# Substitutions in a nanobody against a pyridoxamine 5'-phosphate oxidase domain protein

The target is a pyridoxamine 5'-phosphate oxidase N-terminal domain-containing protein.

Target sequence: MTVIPETHRDLLEKPSIWHVATVGPNGEPQVSPVWADYDGTHIRFPHKIGRQKWRNLNRNNQVALSATDPENPERYLEIRGALVEWETEGAVEFLDQMAKKYWGQDEFPREHVGRLEDRITAVVKAEYCTTMG

Starting nanobody, numbered sequentially along the chain: EVQLVESGGGVVQPGGSLRLSCAASGFDIRYAGLYWYRQAAGIERELIASIINEKYINYVDSVKGRFTISRDNSENTMYLQMNSLRAEDTGLYYCAAMEFIESEDGSSLVNYWGQGTLVTVSS

Folding the sequences together gives this model.
């Protein structure tokens, strides 16, 4: 059973910019943008081992995501939830999917992938949502 | 160094047309969201058109059907075709780009702005 309302699911299908909030080691918030996708059950965003969100989410798996509608900035979806998994298999393929969604390009630029073994995908379960618009 | 340079502004009569260009250097426009803004006197800068990819082209209601945003990736240039111009379209027109850059602290959105080109629609 999904908590994401039907009225705002399109924001997960569009190339919306999702601002993802995580909690640092001293309880401080950190927020920065990601690309994201939704498969009907989980939200996924690409990342790399060793970066800030990876460190924060391994310590405290609580996460929030928010995006405004690129066609209507007063319309938004906020999702609160938890990281449930890091996926290593298919992480570069997921990056290619995101490049297609966000840029219309078949592949993410290979010079920006970095080390293949560091690429991972965050898998998030939505637990609570708020909306406007 | 990233630069966006607008051109094509000028004075036109109501009902006329102009084509604005935004030449980008220092980054590849294929990997950025691209935007046109305008600023009329005494008003905050307003987003009027965006192109994120071929499927997501958006316009504010006041310009729909009259303005067309496009890009030429081989020339690294974005355009705004403005038709059926009205007096209320007068203002400074800015191009902007938003690049998605990964960093050690996560991902960042970096915004680049042009200097603006003046469009005057006078009767």
């Amino acid at each position: 059973m999904t908590v994401i309302p039907e009225t705002h699911r399109d924001l997960l299908e569009k190339p919306s910019i999702w601002h993802v909030a995580t909690v640092g080691p001293n309880g401080e918030p950190q927020v920065s943008p990601v690309w994201a996708d939704y498969d009907g059950t989980h939200i996924r965003f690409p990342h790399k081992i060793g970066r800030q969100k990876w460190r924060n989410l391994n310590r405290n798996n609580q996460v929030a995501l928010s995006a405004t509608d690129p066609e209507n900035p007063e319309r938004y979806l906020e999702i609160r939830g938890a990281l449930v998994e890091w996926e290593t298999e298919g992480a570069v393929e997921f990056l290619d999917q995101m490049a297609k969604k966000y840029w219309g390009q078949d592949e993410f630029p290979r010079e920006h992938v970095g080390r293949l073994e560091d690429r991972i995908t965050a898998v998030v379960k939505a637990e609570y949502c708020t909306t406007m618009g | 160094e990233v630069q966006l340079v607008e051109s094509g502004g000028g004075v036109v009569q109501p009902g006329g047309s102009l084509r604005l260009s935004c030449a980008a250097s220092g980054f590849d426009i294929r990997y950025a969201g691209l935007y046109w803004y305008r600023q009329a006197a005494g008003i905050e800068r307003e987003l009027i058109a965006s192109i994120i990819n071929e499927k997501y082209i958006n316009y504010v209601d006041s310009v729909k059907g009259r303005f067309t945003i496009s890009r030429d990736n081989s020339e690294n240039t974005m355009y705004l075709q403005m038709n059926s111009l009205r007096a209320e379209d007068t203002g400074l027109y800015y191009c902007a780009a938003m690049e998605f850059i990964e960093s050690e602290d996560g991902s960042s959105l970096v915004n680049y702005w042009g200097q603006g080109t003046l469009v005057t629609v006078s009767s």

Every structure here is predicted, and every binding outcome is computed from those models rather than measured.

## Trial 1: F100L/D105N

F100L/D105N ranks below the starting design, which remains the parent. In the binder's CDR3, F100 rests against target P33, V34 and W35, while D105 hydrogen-bonds through its backbone to target Q30. The variant cannot be placed reliably. Leucine may cover the nonpolar patch less well than a flat ring, although either substitution could be responsible.

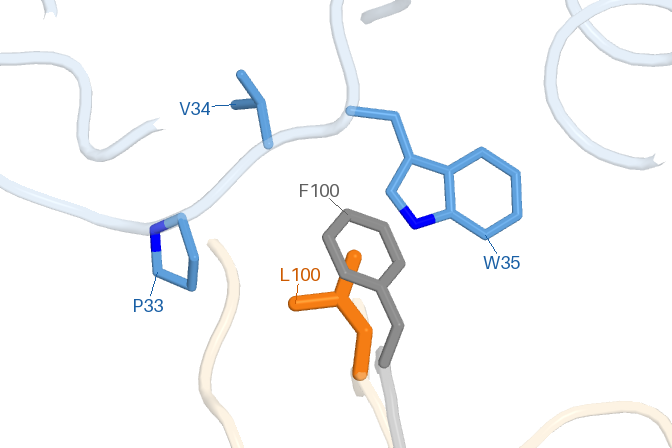
F100L beside target P33, V34 and W35, with the old side chain gray, the new one orange and target residues blue. Throughout, dashed lines are the polar contacts of just the one model drawn; a bond that most other predictions lack is treated as absent in the text.

## Trial 2: R30K/E102Y/E104D

R30K/E102Y/E104D improves predicted binding and becomes the parent. Binder residue 102 trades salt bridges with target R51 and R119 for packing against target W35, P46 and F108. The backbone hydrogen bond of binder residue 104 moves from target Q52 to R51, and K30 in CDR1 only grazes the target. Binder Y31, N53 and D105 also lose contacts. Burying the new ring plausibly offsets these losses, but its contribution is not isolated.

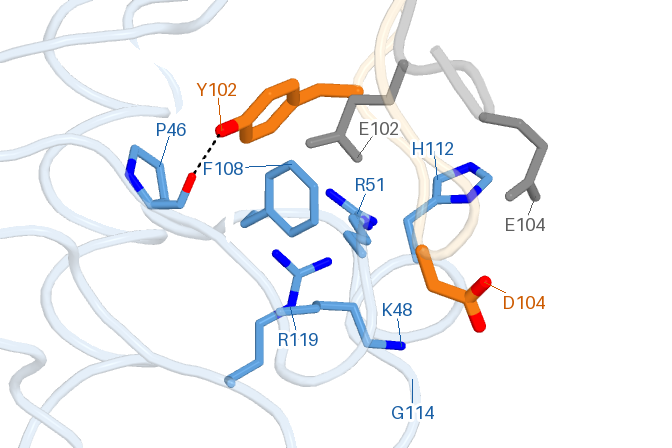
E102Y/E104D near target P46, R51, F108 and R119, with the old binder overlaid on the new pose.

## Trial 3: E54L

E54L is predicted to bind far worse and is discarded. Binder E54, in CDR2, has no persistent target partner, and the variant's pose is uncertain, so contacts do not explain the result. An exposed carboxylate may suit the loop's shape or solvation better than leucine does.

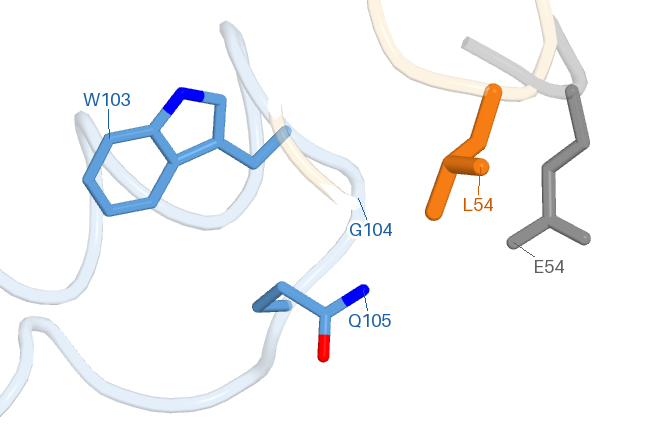
E54L overlaid on the parent's pose, near target W103, G104 and Q105.

## Trial 4: N58K/M98R/Y102D

With N58K/M98R/Y102D, predicted binding is reduced, and the parent stands. There, binder N58 lies against target E71, binder M98 brushes target I17, and binder Y102 meets target W35, P46 and F108. No dependable pose emerges for the variant. The two long cationic side chains may be hard to accommodate, but their effect cannot be separated from that of the aspartate.

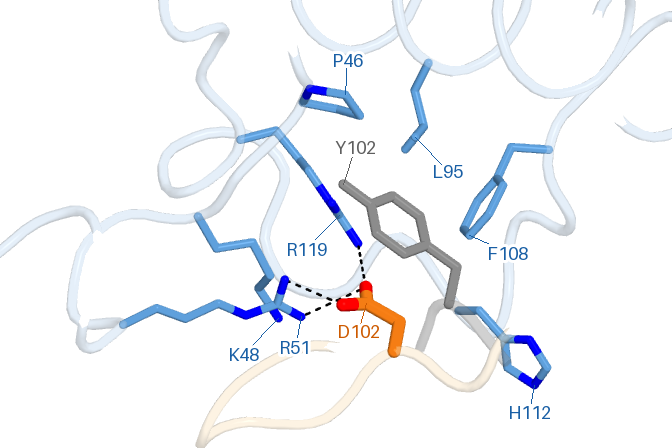
Y102D among target P46, R51, F108 and R119.

## Trial 5: F100I/G106W

F100I/G106W is a poorer predicted binder and is not kept. In the parent, F100 contacts target I17, P33, V34 and W35, and binder G106 just reaches target R51. The variant's placement is unresolved. A second setback involving an aliphatic residue at 100 suggests a preference for the ring, though tryptophan could also crowd the loop where glycine lets it turn.

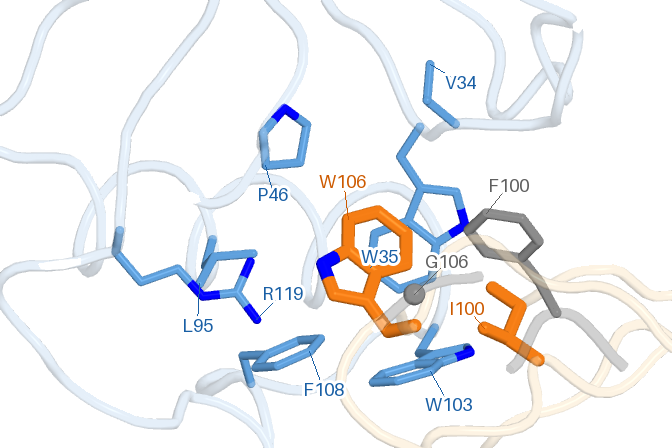
F100I/G106W with target V34, W35, P46 and F108.

## Trial 6: Y102K

Y102K ranks lower, leaving the parent in place. It removes the binder ring that lies against target W35, P46 and F108, and yields no trustworthy pose. Because glutamate at this position pairs with target R51 and R119 in the starting design, lysine probably brings charge repulsion as well as poorer packing.

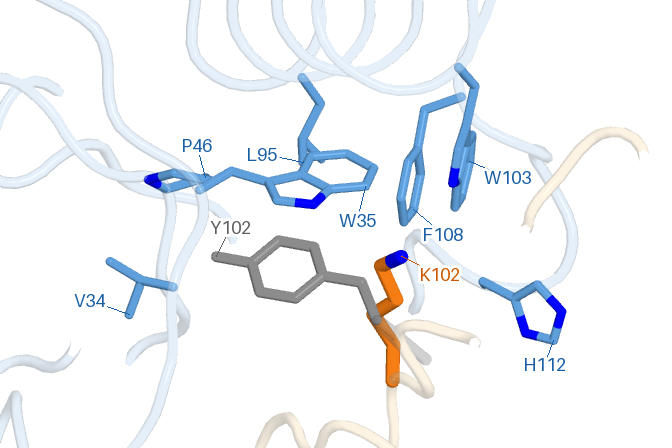
Y102K near target W35, P46, F108 and H112.

## Trial 7: Y31W/D105Q/S107W

Predicted binding is greatly reduced by Y31W/D105Q/S107W, and the set is dropped. The parent's Y31 leans on target W103 and hydrogen-bonds to it through the backbone. Binder S107 bonds to the backbone of target P33, while binder D105 skims target R51. With no reliable model of the variant, one possible reading is that tryptophan cannot reproduce the close hydrogen bond of a small serine.

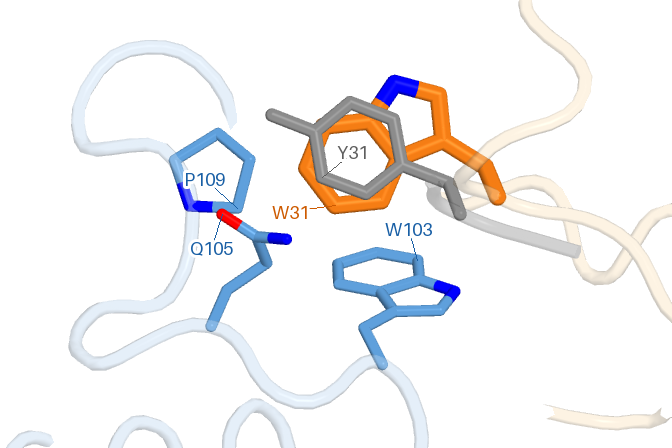
Y31W beside target W103, Q105 and P109.

## Trial 8: Y102D/S103D/D105G

Y102D/S103D/D105G ranks higher and is the new parent. Binder D102 gives up aromatic packing and restores the salt bridges to target R51 and R119. Binder D103 keeps serine's backbone hydrogen bond to R51, and G105 makes no lasting contact. Elsewhere, binder D104 loses its backbone bond to R51, but binder Y31 gains packing with target P109, binder L109 with target P33, and binder N58 hydrogen-bonds to target E71.

The acidic stretch appears to complement this basic patch. Y102D also occurs in trial 4, so the accompanying substitutions probably account for the opposite outcomes.

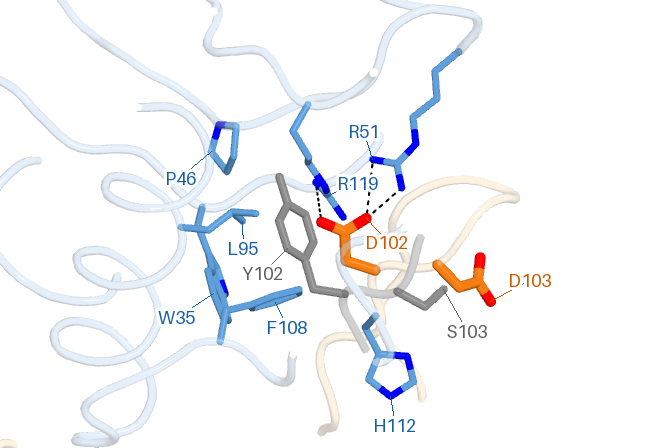
Y102D/S103D with target W35, R51, F108, H112 and R119.

## Trial 9: M98S/G105D

M98S/G105D ranks far worse and is set aside. Binder residue 98 loses its faint contact with target I17, residue 105 still has no regular partner, and binder L109 no longer packs against target P33. These small changes hardly explain so large a drop. Either substitution might alter how CDR3 is supported or how it bends.

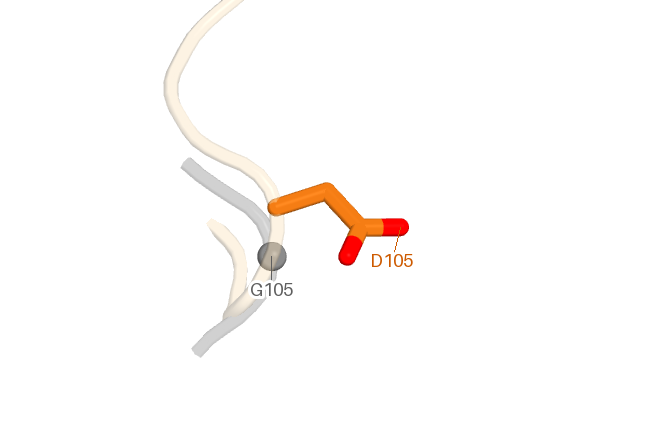
G105D, with no target residue near enough to be drawn.

## Trial 10: K30R/D103S

K30R/D103S is a much poorer predicted binder, so the parent is retained. The contacts offer no explanation: binder residue 30 still lies against target Q105, and binder residue 103 keeps its backbone hydrogen bond to target R51. Losing a negative charge near that arginine may matter, but the substitution at 30 could also contribute.

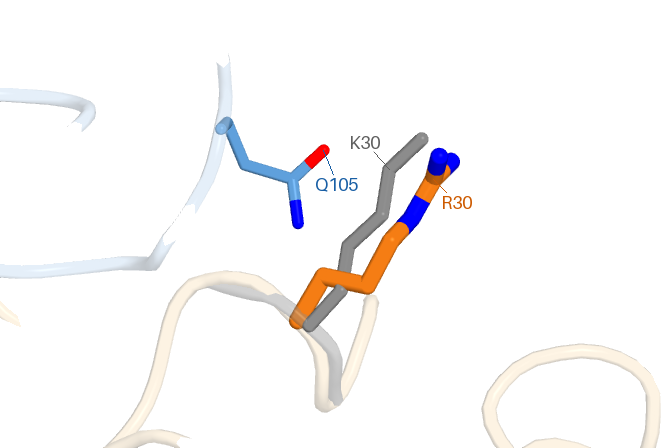
K30R beside target Q105.

## Trial 11: Y56L

Y56L sharply reduces predicted binding and is rejected. Binder Y56, in CDR2, lies across target K14 and P15, whereas the leucine variant has no well-defined pose. An aromatic face suits both a proline ring and the methylene groups of lysine. Leucine probably cannot supply that broad surface, and it also lacks the hydroxyl.

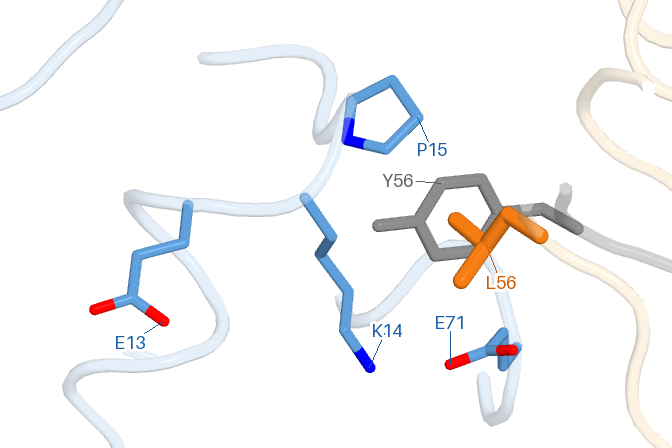
Y56L near target E13, K14, P15 and E71.

## Trial 12: K30R/D104L

K30R/D104L ranks far below the parent and goes no further. In the parent, K30 contacts target Q105 and D104 forms a salt bridge with target K48. The variant's geometry is uncertain, but leucine cannot make that ion pair. This is a plausible cause, although K30R is shared with trial 10 and may contribute to both declines.

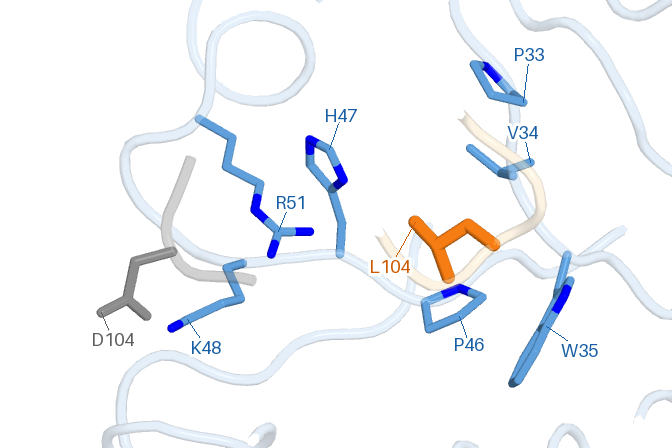
D104L overlaid on the parent's pose, near target P46, H47, K48 and R51.

## Trial 13: I52W/S107V/S108M

The I52W/S107V/S108M variant is predicted to bind much worse and is not adopted. The parent's I52 sits against target P15, its S107 hydrogen-bonds to the backbone of target P33, and its S108 lightly touches that proline. The variant cannot be positioned with confidence. Valine removes the hydroxyl at 107, as tryptophan does in trial 7, and the added bulk at 52 may also fit poorly.

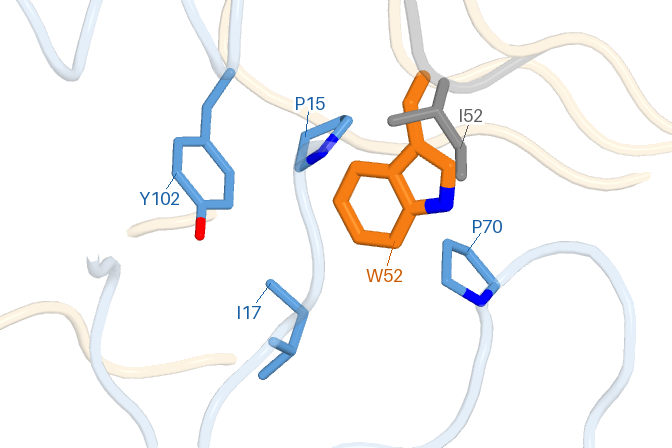
I52W among target P15, I17, P70 and Y102.

## Trial 14: Y31W/A32G/S108W

Y31W/A32G/S108W ranks much lower, and the parent stays. Binder Y31 nestles against target W103, Q105 and P109, with a backbone hydrogen bond to W103. Binder A32 and S108 make only glancing contacts, with target W103 and P33 respectively. Neither variant containing Y31W finds a reliable pose, which suggests that indole fits this site badly, although other substitutions accompany it both times.

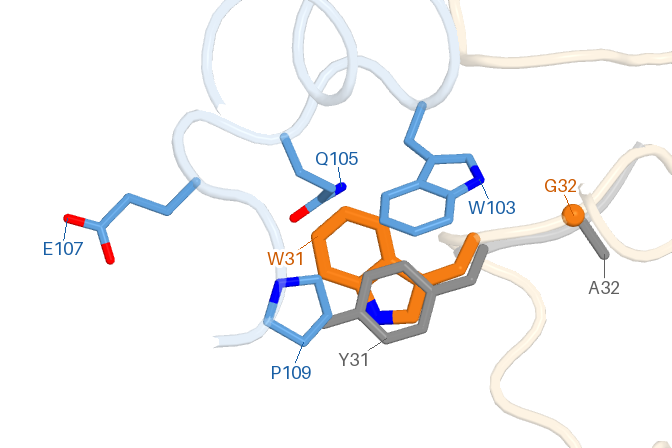
Y31W/A32G overlaid on the parent's pose, beside target W103, Q105 and P109.

## Trial 15: S108R

S108R greatly improves predicted binding and is carried forward. Like serine, binder R108 only grazes target P33, and the added packing appears elsewhere, between binder D103 and target H112. The gain belongs to this single substitution, yet its own contacts do not explain it. Arginine may act indirectly, perhaps by steadying the acidic CDR3 loop.

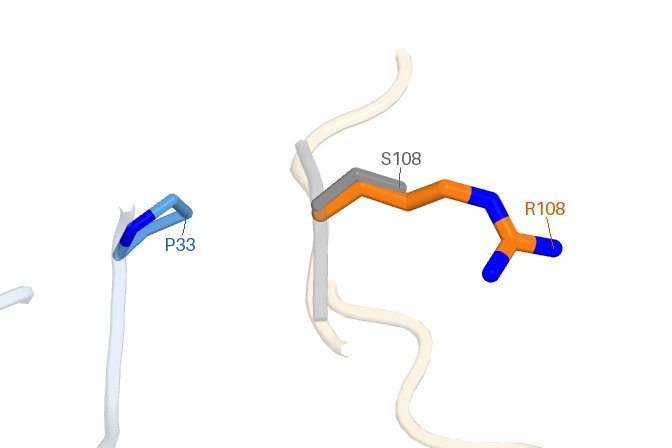
S108R beside target P33.

## Trial 16: D28P/M98Q

D28P/M98Q is a better predicted binder than the parent, and both substitutions are kept. Binder residue 28 has no stable target contact before or after, and Q98 loses methionine's light touch on target I17, so the contacts leave the gain unexplained. Proline may stiffen CDR1. Glutamine, neutral and close to methionine in length, may support CDR3 better than the arginine or serine tried earlier.

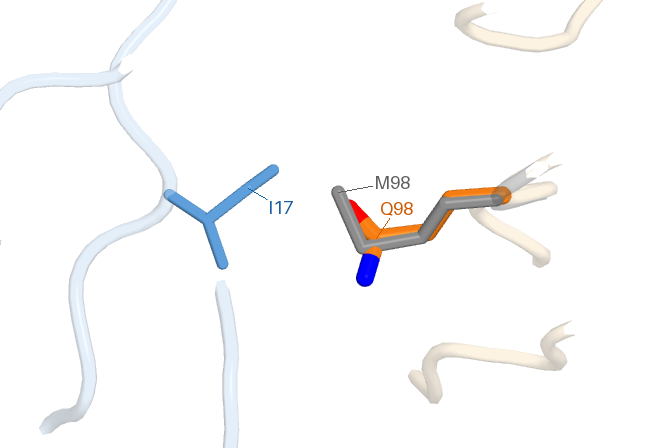
M98Q near target I17.

## The final design and what the target wants

The design from trial 16 ranks highest overall, far above the start. It carries D28P/R30K/M98Q/E102D/S103D/E104D/D105G/S108R.

Final sequence: EVQLVESGGGVVQPGGSLRLSCAASGFPIKYAGLYWYRQAAGIERELIASIINEKYINYVDSVKGRFTISRDNSENTMYLQMNSLRAEDTGLYYCAAQEFIDDDGGSRLVNYWGQGTLVTVSS

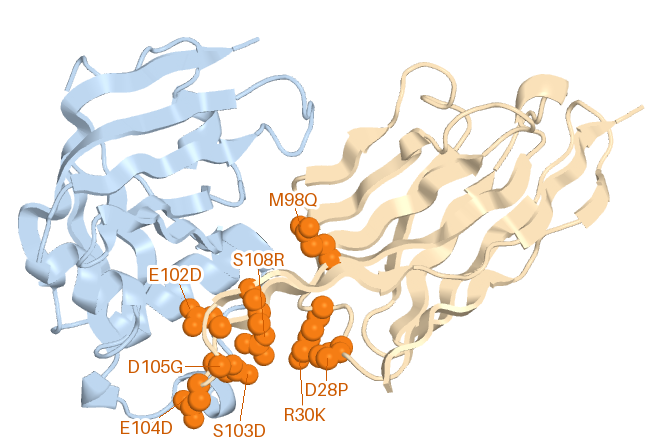
The final complex, with the target pale blue, the binder pale orange and side chains that differ from the start as orange spheres.

The predictions favor an acidic CDR3 segment facing the target's basic patch. Binder D102 pairs with target R51 and R119, binder D103 meets target R51 and H112, and binder D104 pairs with target K48. Beside this, they favor aromatic F100 and aliphatic L109 over the surface formed by target I17, P33, V34 and W35, with the small hydroxyl of binder S107 reaching the P33 backbone.

In the other loops, the favored designs keep Y31 against target W103, Q105 and P109, and K30 against target Q105. Binder I52 and Y56 cover target P15, while the amides of binder N53 and N58 meet the target's K101–Y102 backbone and E71, respectively. Arginine at binder 108 and glutamate at 54 are preferred despite little direct contact.

The predictions argue most clearly against lysine at binder 102 and leucine at 54 or 56. Less certainly, since these substitutions come only in groups, they disfavor aliphatic residues at 100, tryptophan at 31 or 52, arginine at 30, and loss of the hydroxyl at 107 or the acids at 103 and 104.